Recognition of an Arm DNA-binding domain by a nanobody

The surface covered by the nanobody consisted of neighbouring strands, the loop joining them and the end of a helix. It belonged to an Arm DNA-binding domain-containing protein from Gammaproteobacteria.

Target sequence: MSLSDNWLRAINGNPYLEKPEFADRDGLSVRITPAGTITWQYRFRIDNPSGCLTFGLYPDLGLADARKLVPV

Starting nanobody: QVQLQESGGGLVQAGGSLRLSCAASGQTSSILASGWFRQAPGKEREFVALIASFGSITYYADSVQGRFTISRDNAETTVYLQMNSLKPEDTAVYYCAAATRLSSDYRKMFAYWGQGTQVTVSS

A model of the two together, with the target as the first chain:
Amino acid sequence: MSLSDNWLRAINGNPYLEKPEFADRDGLSVRITPAGTITWQYRFRIDNPSGCLTFGLYPDLGLADARKLVPV
Amino acid sequence: QVQLQESGGGLVQAGGSLRLSCAASGQTSSILASGWFRQAPGKEREFVALIASFGSITYYADSVQGRFTISRDNAETTVYLQMNSLKPEDTAVYYCAAATRLSSDYRKMFAYWGQGTQVTVSS
Repeated sequence: MSLSDNWLRAINGNPYLEKPEFADRDGLSVRITPAGTITWQYRFRIDNPSGCLTFGLYPDLGLADARKLVPV
Repeated sequence: QVQLQESGGGLVQAGGSLRLSCAASGQTSSILASGWFRQAPGKEREFVALIASFGSITYYADSVQGRFTISRDNAETTVYLQMNSLKPEDTAVYYCAAATRLSSDYRKMFAYWGQGTQVTVSS
């Protein structure tokens, strides 16, 4: 399952009470707060099994640009 | 280019506290995460803590969880490591590092490193 810009635009800045995290591909995901704040995450491992690096905010960093930053 | 400078190291008795600082300069807007690593004599460099540039998400090595706190001054590009309940095993050179790219190999994420600051914990 991958993210869409239409879906992200509909969520951004609006009250949100659903699942807080959605995966795109290649370790990219978003986290969504109850206020509708959307943060880009990249899942990685250091010496811990469950690390995610937050690296930007939608829409300042759009979906296409976020995908370009993620290693293939 | 990013330049990093650590400070705050020193000698402290077991159970004591120290606060390390890492000042970043140059193209600091390119930093995705800041971190602390340490290396004791004869050992490999090991991860201590990191803080993401976006949001307040932090991660800690198991050996320091609950004793060390990484934080950032929002008005400046300075990252701190508050080290409490220090043990002789924490004795090492502590390095500040900055990640400027994403990678599945975390070592490739951290492209910039400071010169290190010595922390010595006496029993």

All structures and effects on binding were computed predictions, not measurements. Numbering ran sequentially along each chain, without an antibody numbering scheme.

At the start, the binder's CDR2 lay along the target strand from C52 to G56, while CDR3 reached target Y42, I46, F55, L69 and V70. Each variant was made by mutating the baseline, the best binder so far, and was compared with it.

Variant 1. L50A shortened a CDR2 leucine that rested on target F44, and S104A removed the hydroxyl of a CDR3 serine with a backbone hydrogen bond to target Y42. With both applied, binding was predicted to remain about the same. The variant could not be placed reliably on the target, so its contacts were unknown. The baseline stayed.

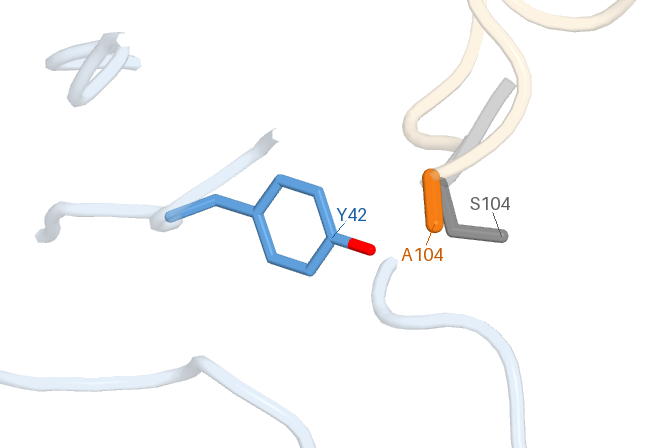
S104A beside target Y42, with the old side chain gray, the new one orange and target residues blue, as in all the close-ups. Here and below, any dashes link polar atoms that lie close in one sampled model; the text follows the consensus of the predictions, so the two can differ.

Variant 2. I57V trimmed a CDR2 side chain lying against target T54, while S104G removed the side chain next to target Y42. The verdict was a predicted equivalent binder, and it was not kept. Its position was again uncertain, though the two results together suggested that the serine hydroxyl was dispensable.

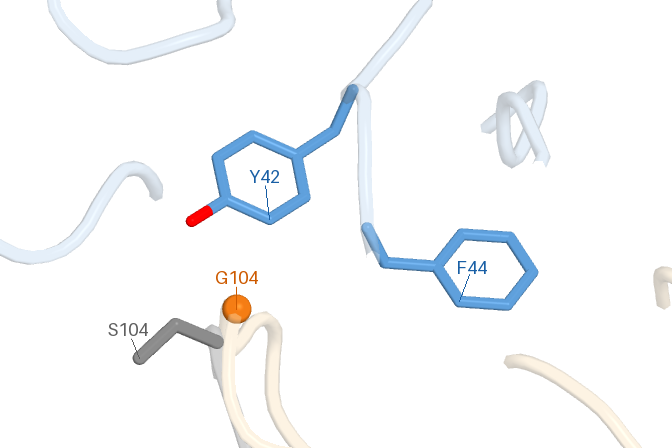
S104G with target Y42 and F44.

Variant 3. L32I in CDR1 and A52K in CDR2 changed residues that only grazed target L53 and T54. Y59F altered a CDR2 tyrosine that lay on target G51 and C52 and hydrogen-bonded to the C52 backbone. The computed binding outcome, relative to the baseline, was a loss. No dependable pose emerged. Removing the hydroxyl or crowding the strand with lysine could have been responsible.

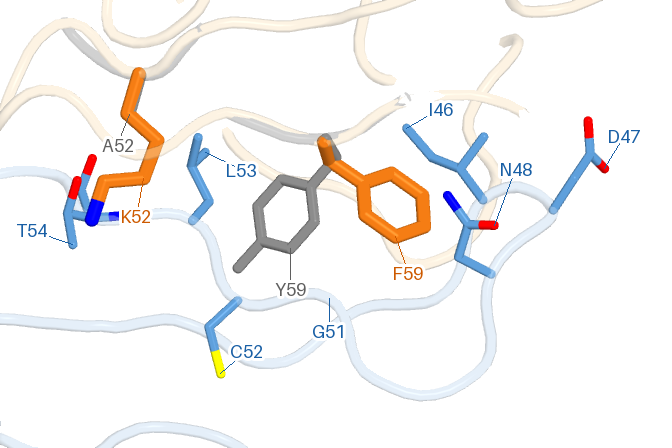
Y59F and A52K, laid onto the earlier pose, with target I46, N48 and G51 to T54.

Variant 4. F54L replaced a CDR2 ring that covered target T54, F55 and G56 and had a backbone hydrogen bond to T54. S103R lengthened a CDR3 residue at the fringe of target Y42, F44 and P71. Predicted binding was judged equivalent, and the baseline stood. Leucine covered the same three residues without the hydrogen bond, and arginine stayed peripheral. Nonpolar cover of this patch apparently did not require a ring.

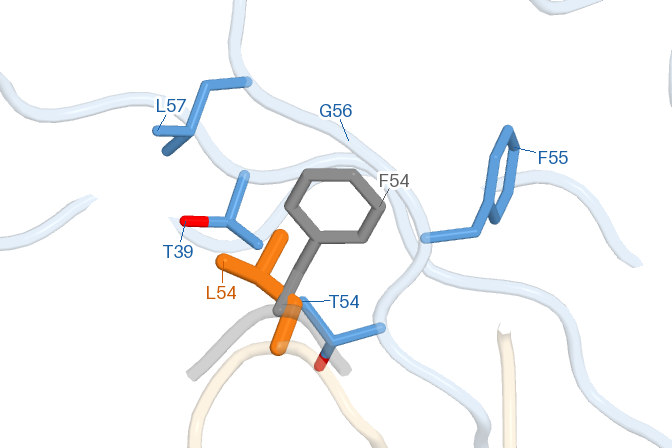
F54L with target T54, F55, G56 and L57.

Variant 5. A52N added an amide close to target L53 and T54, Y59W enlarged the ring on target G51 and C52, and S103I put a branched side chain near target Y42. Incorporating them was predicted to reduce affinity. The model was too uncertain to show why, although tryptophan could not have reproduced the tyrosine's hydroxyl.

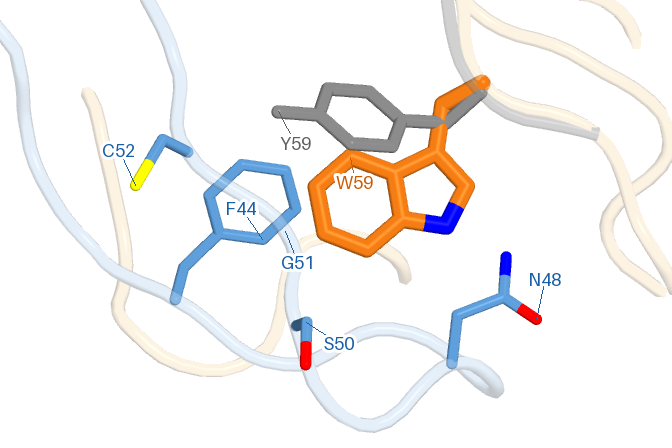
Y59W, laid onto the earlier pose, with target F44, S50, G51 and C52.

Variant 6. I57L moved the branch point of the side chain touching target T54. L102M replaced the CDR3 leucine nestled among target Y42, F55, L69 and V70. When they were applied, binding was expected to weaken. No reliable structure resulted. Flexible methionine may have suited that hydrophobic cluster less well, but its effect was not isolated.

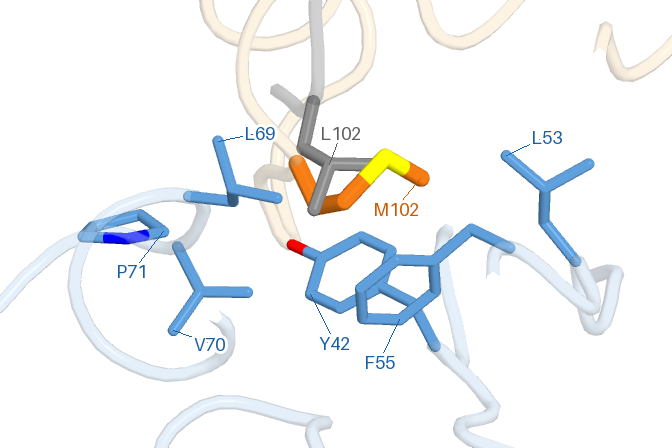
L102M with target Y42, L53, F55, L69 and V70.

Variant 7. A52I and I57V changed two residues facing the target strand around T54, and Y106E put a charge in place of the CDR3 ring on target I46. The verdict was a predicted impaired binder, with no settled pose. Since I57V had been tolerated in variant 2, suspicion fell on the added bulk at 52 or on glutamate meeting a nonpolar partner.

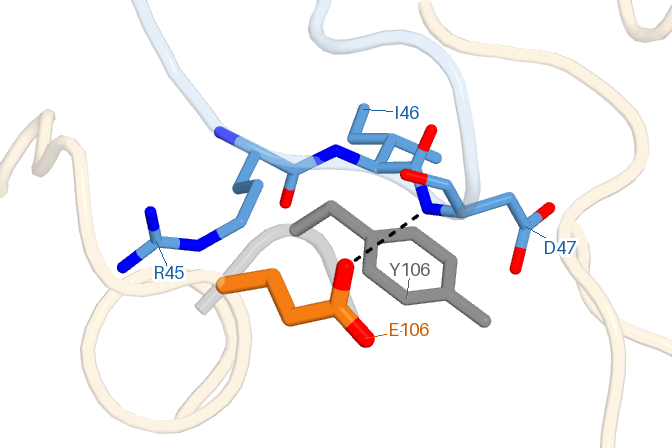
Y106E with target R45, I46 and D47.

Variant 8. A52D and I57D introduced two carboxylates into CDR2, where alanine had brushed target L53 and T54 and isoleucine had leaned on T54. The computed binding outcome was a gain, and this variant became the baseline. Binder D57 formed a salt bridge with target R31 and binder D52 settled against target L53, although binder Y59 no longer packed against target C52. The charge pair was a plausible cause, but the two mutations were not tested apart.

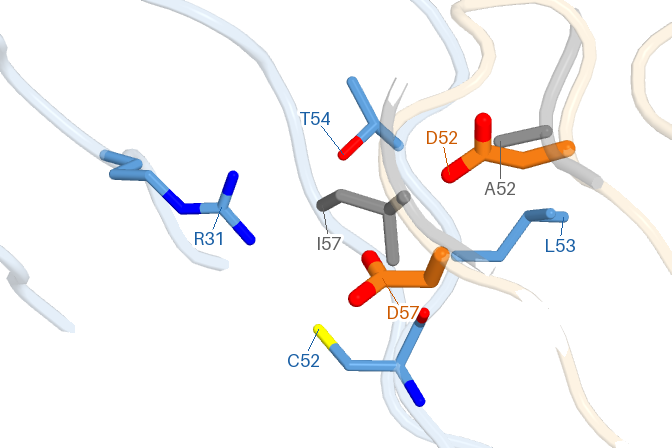
I57D and A52D with target R31, C52, L53 and T54.

Variant 9. F54L replaced the ring over target T54 to G56. Y59D replaced the tyrosine that now touched target I46 and G51 while still hydrogen-bonding to the C52 backbone. Against the new baseline, predicted binding was judged worse, and the complex could not be modelled with confidence. F54L had been tolerated earlier, so a third carboxylate close to binder D52 and D57 was the likelier burden.

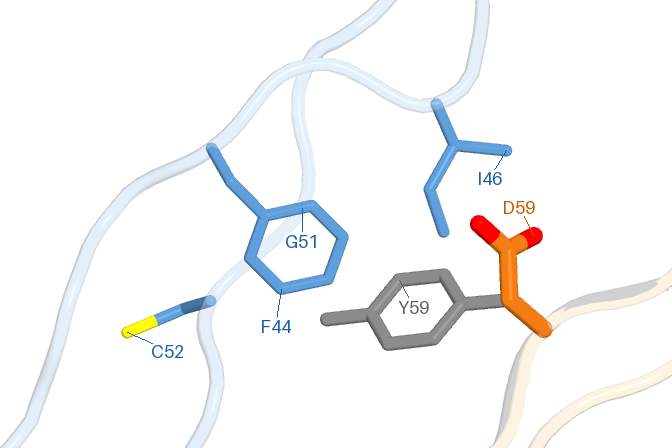
Y59D, laid onto the earlier pose, with target F44, I46, G51 and C52.

Variant 10. L50F and Y106M changed two residues that both contacted target F44 and I46, and D52W replaced the aspartate against target L53. Incorporating them was predicted to reduce affinity sharply. No trustworthy pose remained. Two larger side chains in CDR2 may have kept it away from the strand, though blame could not be assigned.

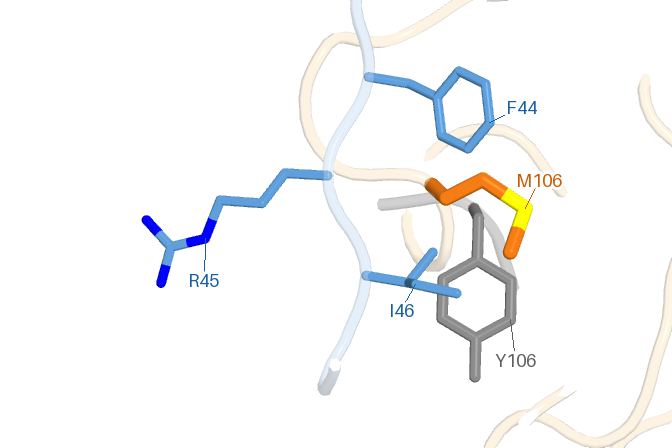
Y106M with target F44, R45 and I46.

Variant 11. S53T altered a CDR2 serine with no lasting target contact, and M109L altered a CDR3 methionine resting on target F44. With these applied, predicted binding persisted almost unchanged, and neither was kept. Leucine still met F44, and threonine just reached target T54. Binder A33 and Y59 gained packing on target L53 and C52, while binder S104 lost a backbone bond to target R45 and binder Y106 left target I46. These changes may have cancelled.

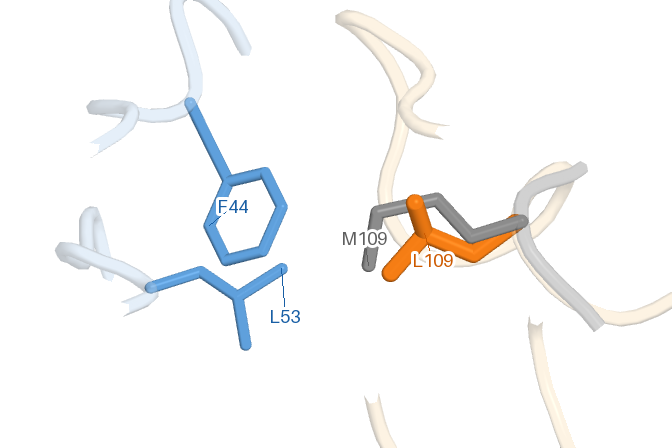
M109L with target F44 and L53.

Variant 12. Y59V removed the ring on target I46 and G51, along with its bond to the C52 backbone. In CDR3, S103N changed a marginal contact near target Y42, S104A changed a residue with backbone bonds to target Y42 and R45, and Y106F took the hydroxyl from the ring on target F44 and I46. The verdict was a predicted improved binder, and all four mutations entered the baseline.

The new residues at 59, 103 and 104 touched the target only lightly, while binder F106 extended its packing to target P49. Binder D52 gained packing and a backbone hydrogen bond at target T54, and binder D57 reached target C52, though binder L50 slipped off target F44. A smaller residue at 59 may have let CDR2 sit closer to the strand.

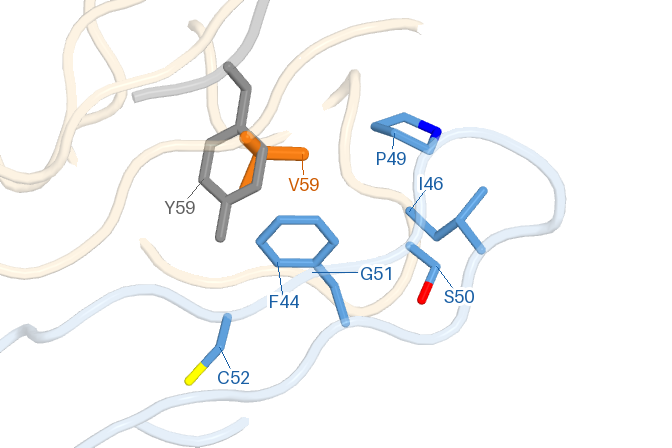
Y59V with target F44, I46 and P49 to C52.

Variant 13. N103S restored the original serine where asparagine skimmed target Y42 and P71. The computed binding outcome was a wash, so asparagine stayed. Serine made a backbone hydrogen bond to target Y42, and binder F54 reached target L57, without evident benefit. S103N was therefore unlikely to have driven the preceding gain.

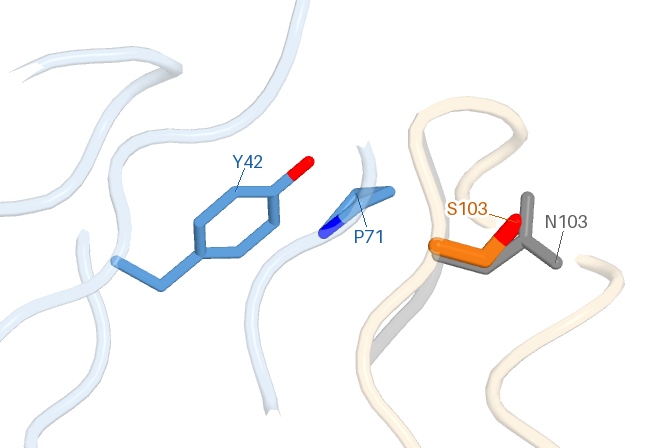
N103S with target Y42 and P71.

Variant 14. R101G removed a CDR3 arginine that had no persistent contact with the target. Predicted binding was judged better, and the mutation joined the baseline. Glycine made no steady contact either, so contacts did not explain this result. Added backbone freedom next to binder L102, or the loss of a positive charge, may have helped.

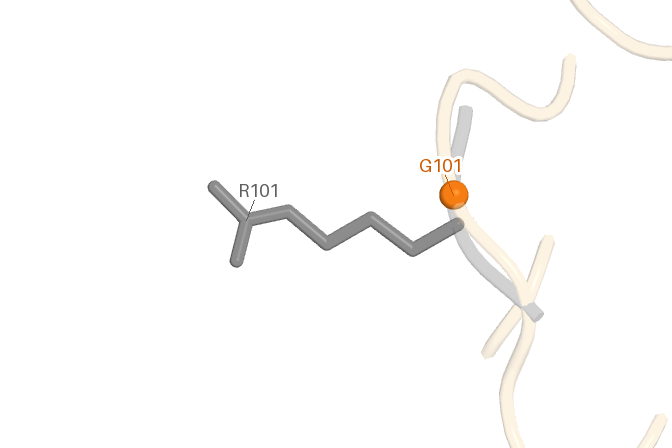
R101G, with no target residue close enough to be drawn.

Variant 15. L50Y enlarged a residue that grazed target F44 and L53, and D52Q lengthened the one bonded to the target T54 backbone. A104I and F106I changed residues lying on target P71 and F44, respectively. Incorporating the four was predicted to reduce affinity greatly.

The binder shifted and made several new contacts. Its Y50 bonded to the target C52 backbone, both isoleucines paired with the target R45 backbone, and its R107 formed a salt bridge with target D47. However, binder D57 lost its salt bridge to target R31 and its packing on target C52 and L53. The new bonds apparently did not compensate for that loss.

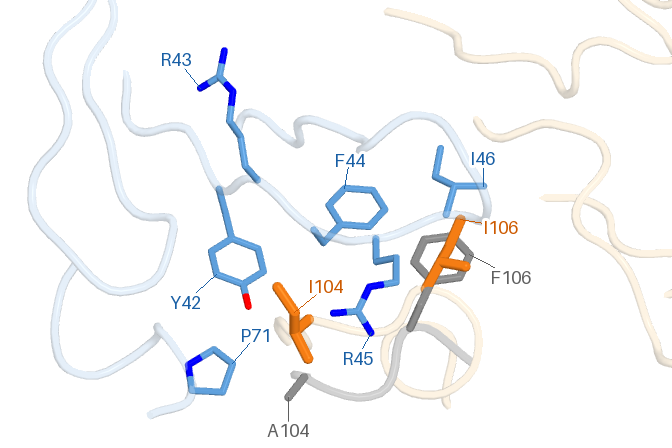
F106I and A104I with target Y42, F44, R45, I46 and P71.

Variant 16. S30R and S34T changed CDR1 serines without steady target contacts, and F54Y added a hydroxyl to the ring spanning target T54 to L57. When they were applied, binding was expected to weaken. The CDR1 residues still made no steady contact, tyrosine no longer reached target L57, and binder L102 lost target L53. A slight reseating of the loops was possible, but its source was unclear.

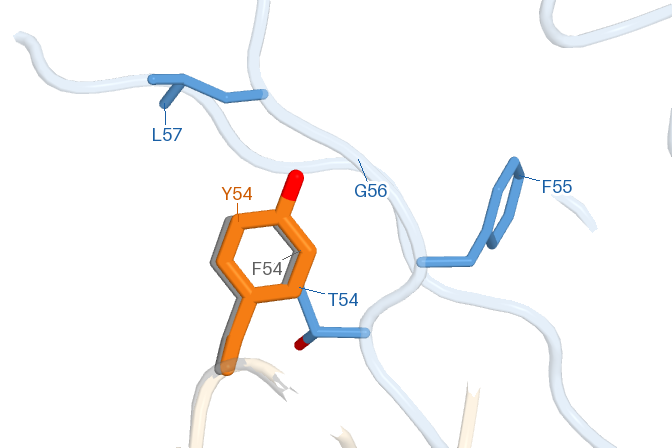
F54Y with target T54, F55, G56 and L57.

Variant 17. D52L alone replaced the aspartate that lay against target L53 and T54 and hydrogen-bonded to the T54 backbone. The verdict was a severely impaired binder in the prediction, with no credible pose. Leucine was similar in size but could not make that side-chain bond. Since glutamine had kept the bond in a poorly performing variant, the site probably needed both polarity and short reach.

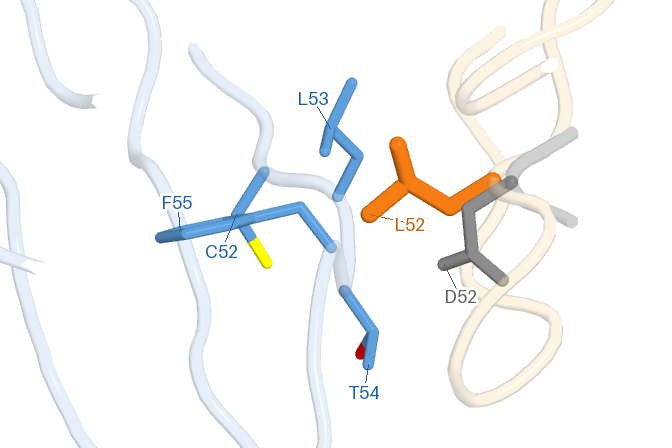
D52L, laid onto the earlier pose, with target C52, L53, T54 and F55.

Variant 18. F54Y again modified the ring over target T54 to L57, this time with L102F, which enlarged the leucine among target Y42, L53, F55 and V70. The computed binding outcome was a large loss. The pose was undetermined, but the drop exceeded that of variant 16, suggesting that phenylalanine overfilled the hydrophobic cluster.

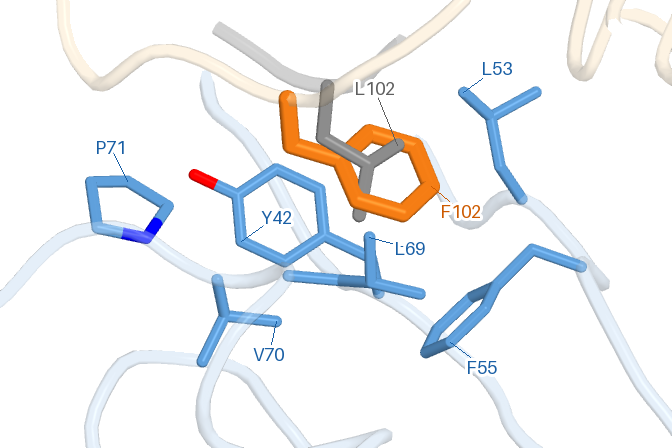
L102F with target Y42, L53, F55 and V70.

Variant 19. S30R and S53R put arginines in place of serines lacking steady target contacts, and F54Y accompanied them over target T54 to L57. Predicted binding was judged better, and all three were carried forward. Neither arginine engaged the target steadily, and tyrosine kept the whole patch, including L57, so contacts did not explain the gain. Variant 16 differed only in having S34T instead of S53R, which implied that S34T hurt, S53R helped, or both.

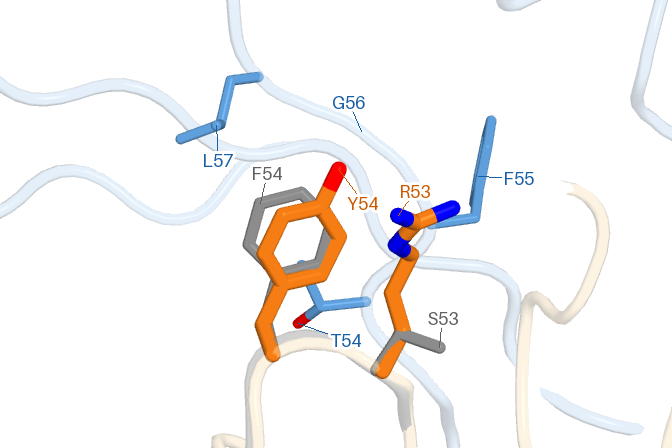
F54Y and S53R with target T54, F55, G56 and L57.

Variant 19 was the best design overall. It had a confidently modelled interface and was predicted to bind far better than the starting nanobody.

Final nanobody: QVQLQESGGGLVQAGGSLRLSCAASGQTSRILASGWFRQAPGKEREFVALIDRYGSDTVYADSVQGRFTISRDNAETTVYLQMNSLKPEDTAVYYCAAATGLNADFRKMFAYWGQGTQVTVSS

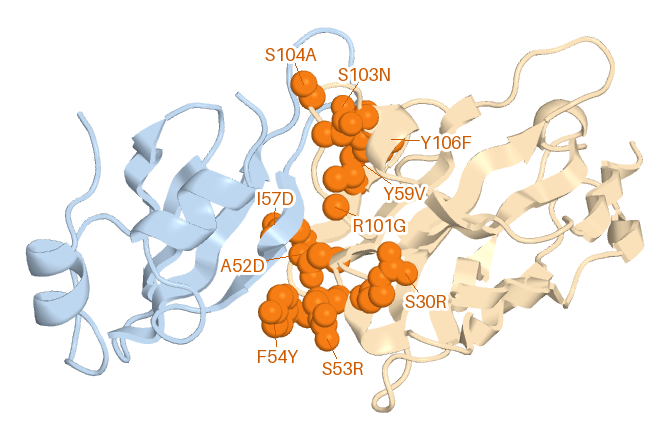
The final complex, with the target pale blue, the binder pale orange and side chains that differ from the start as orange spheres.

The predictions favored short, acidic side chains against the target strand at C52 to T54. Binder D52 hydrogen-bonded to the T54 backbone and had the clearest individual support. Binder D57 paired with target R31 and, like binder S56, also bonded to T54. Beside them, an aromatic residue at binder 54 covered target T54 to L57, and a small valine at 59 sat on target G51.

In CDR3, the predictions favored leucine at 102 for the cluster of target Y42, L53, F55 and V70, and nonpolar side chains at 106 and 109 against target F44. Binder 103 and 104 bonded through the backbone to target Y42 and N48 and tolerated several small residues. Glycine was preferred to arginine at 101.

The changes to avoid were hydrophobic or longer residues at binder 52 and any shift that separated binder D57 from target R31. On the weaker evidence of combined mutations, the predictions also disfavored aromatic rings at 50 or 102, methionine at 102, and acidic residues at 59 or 106.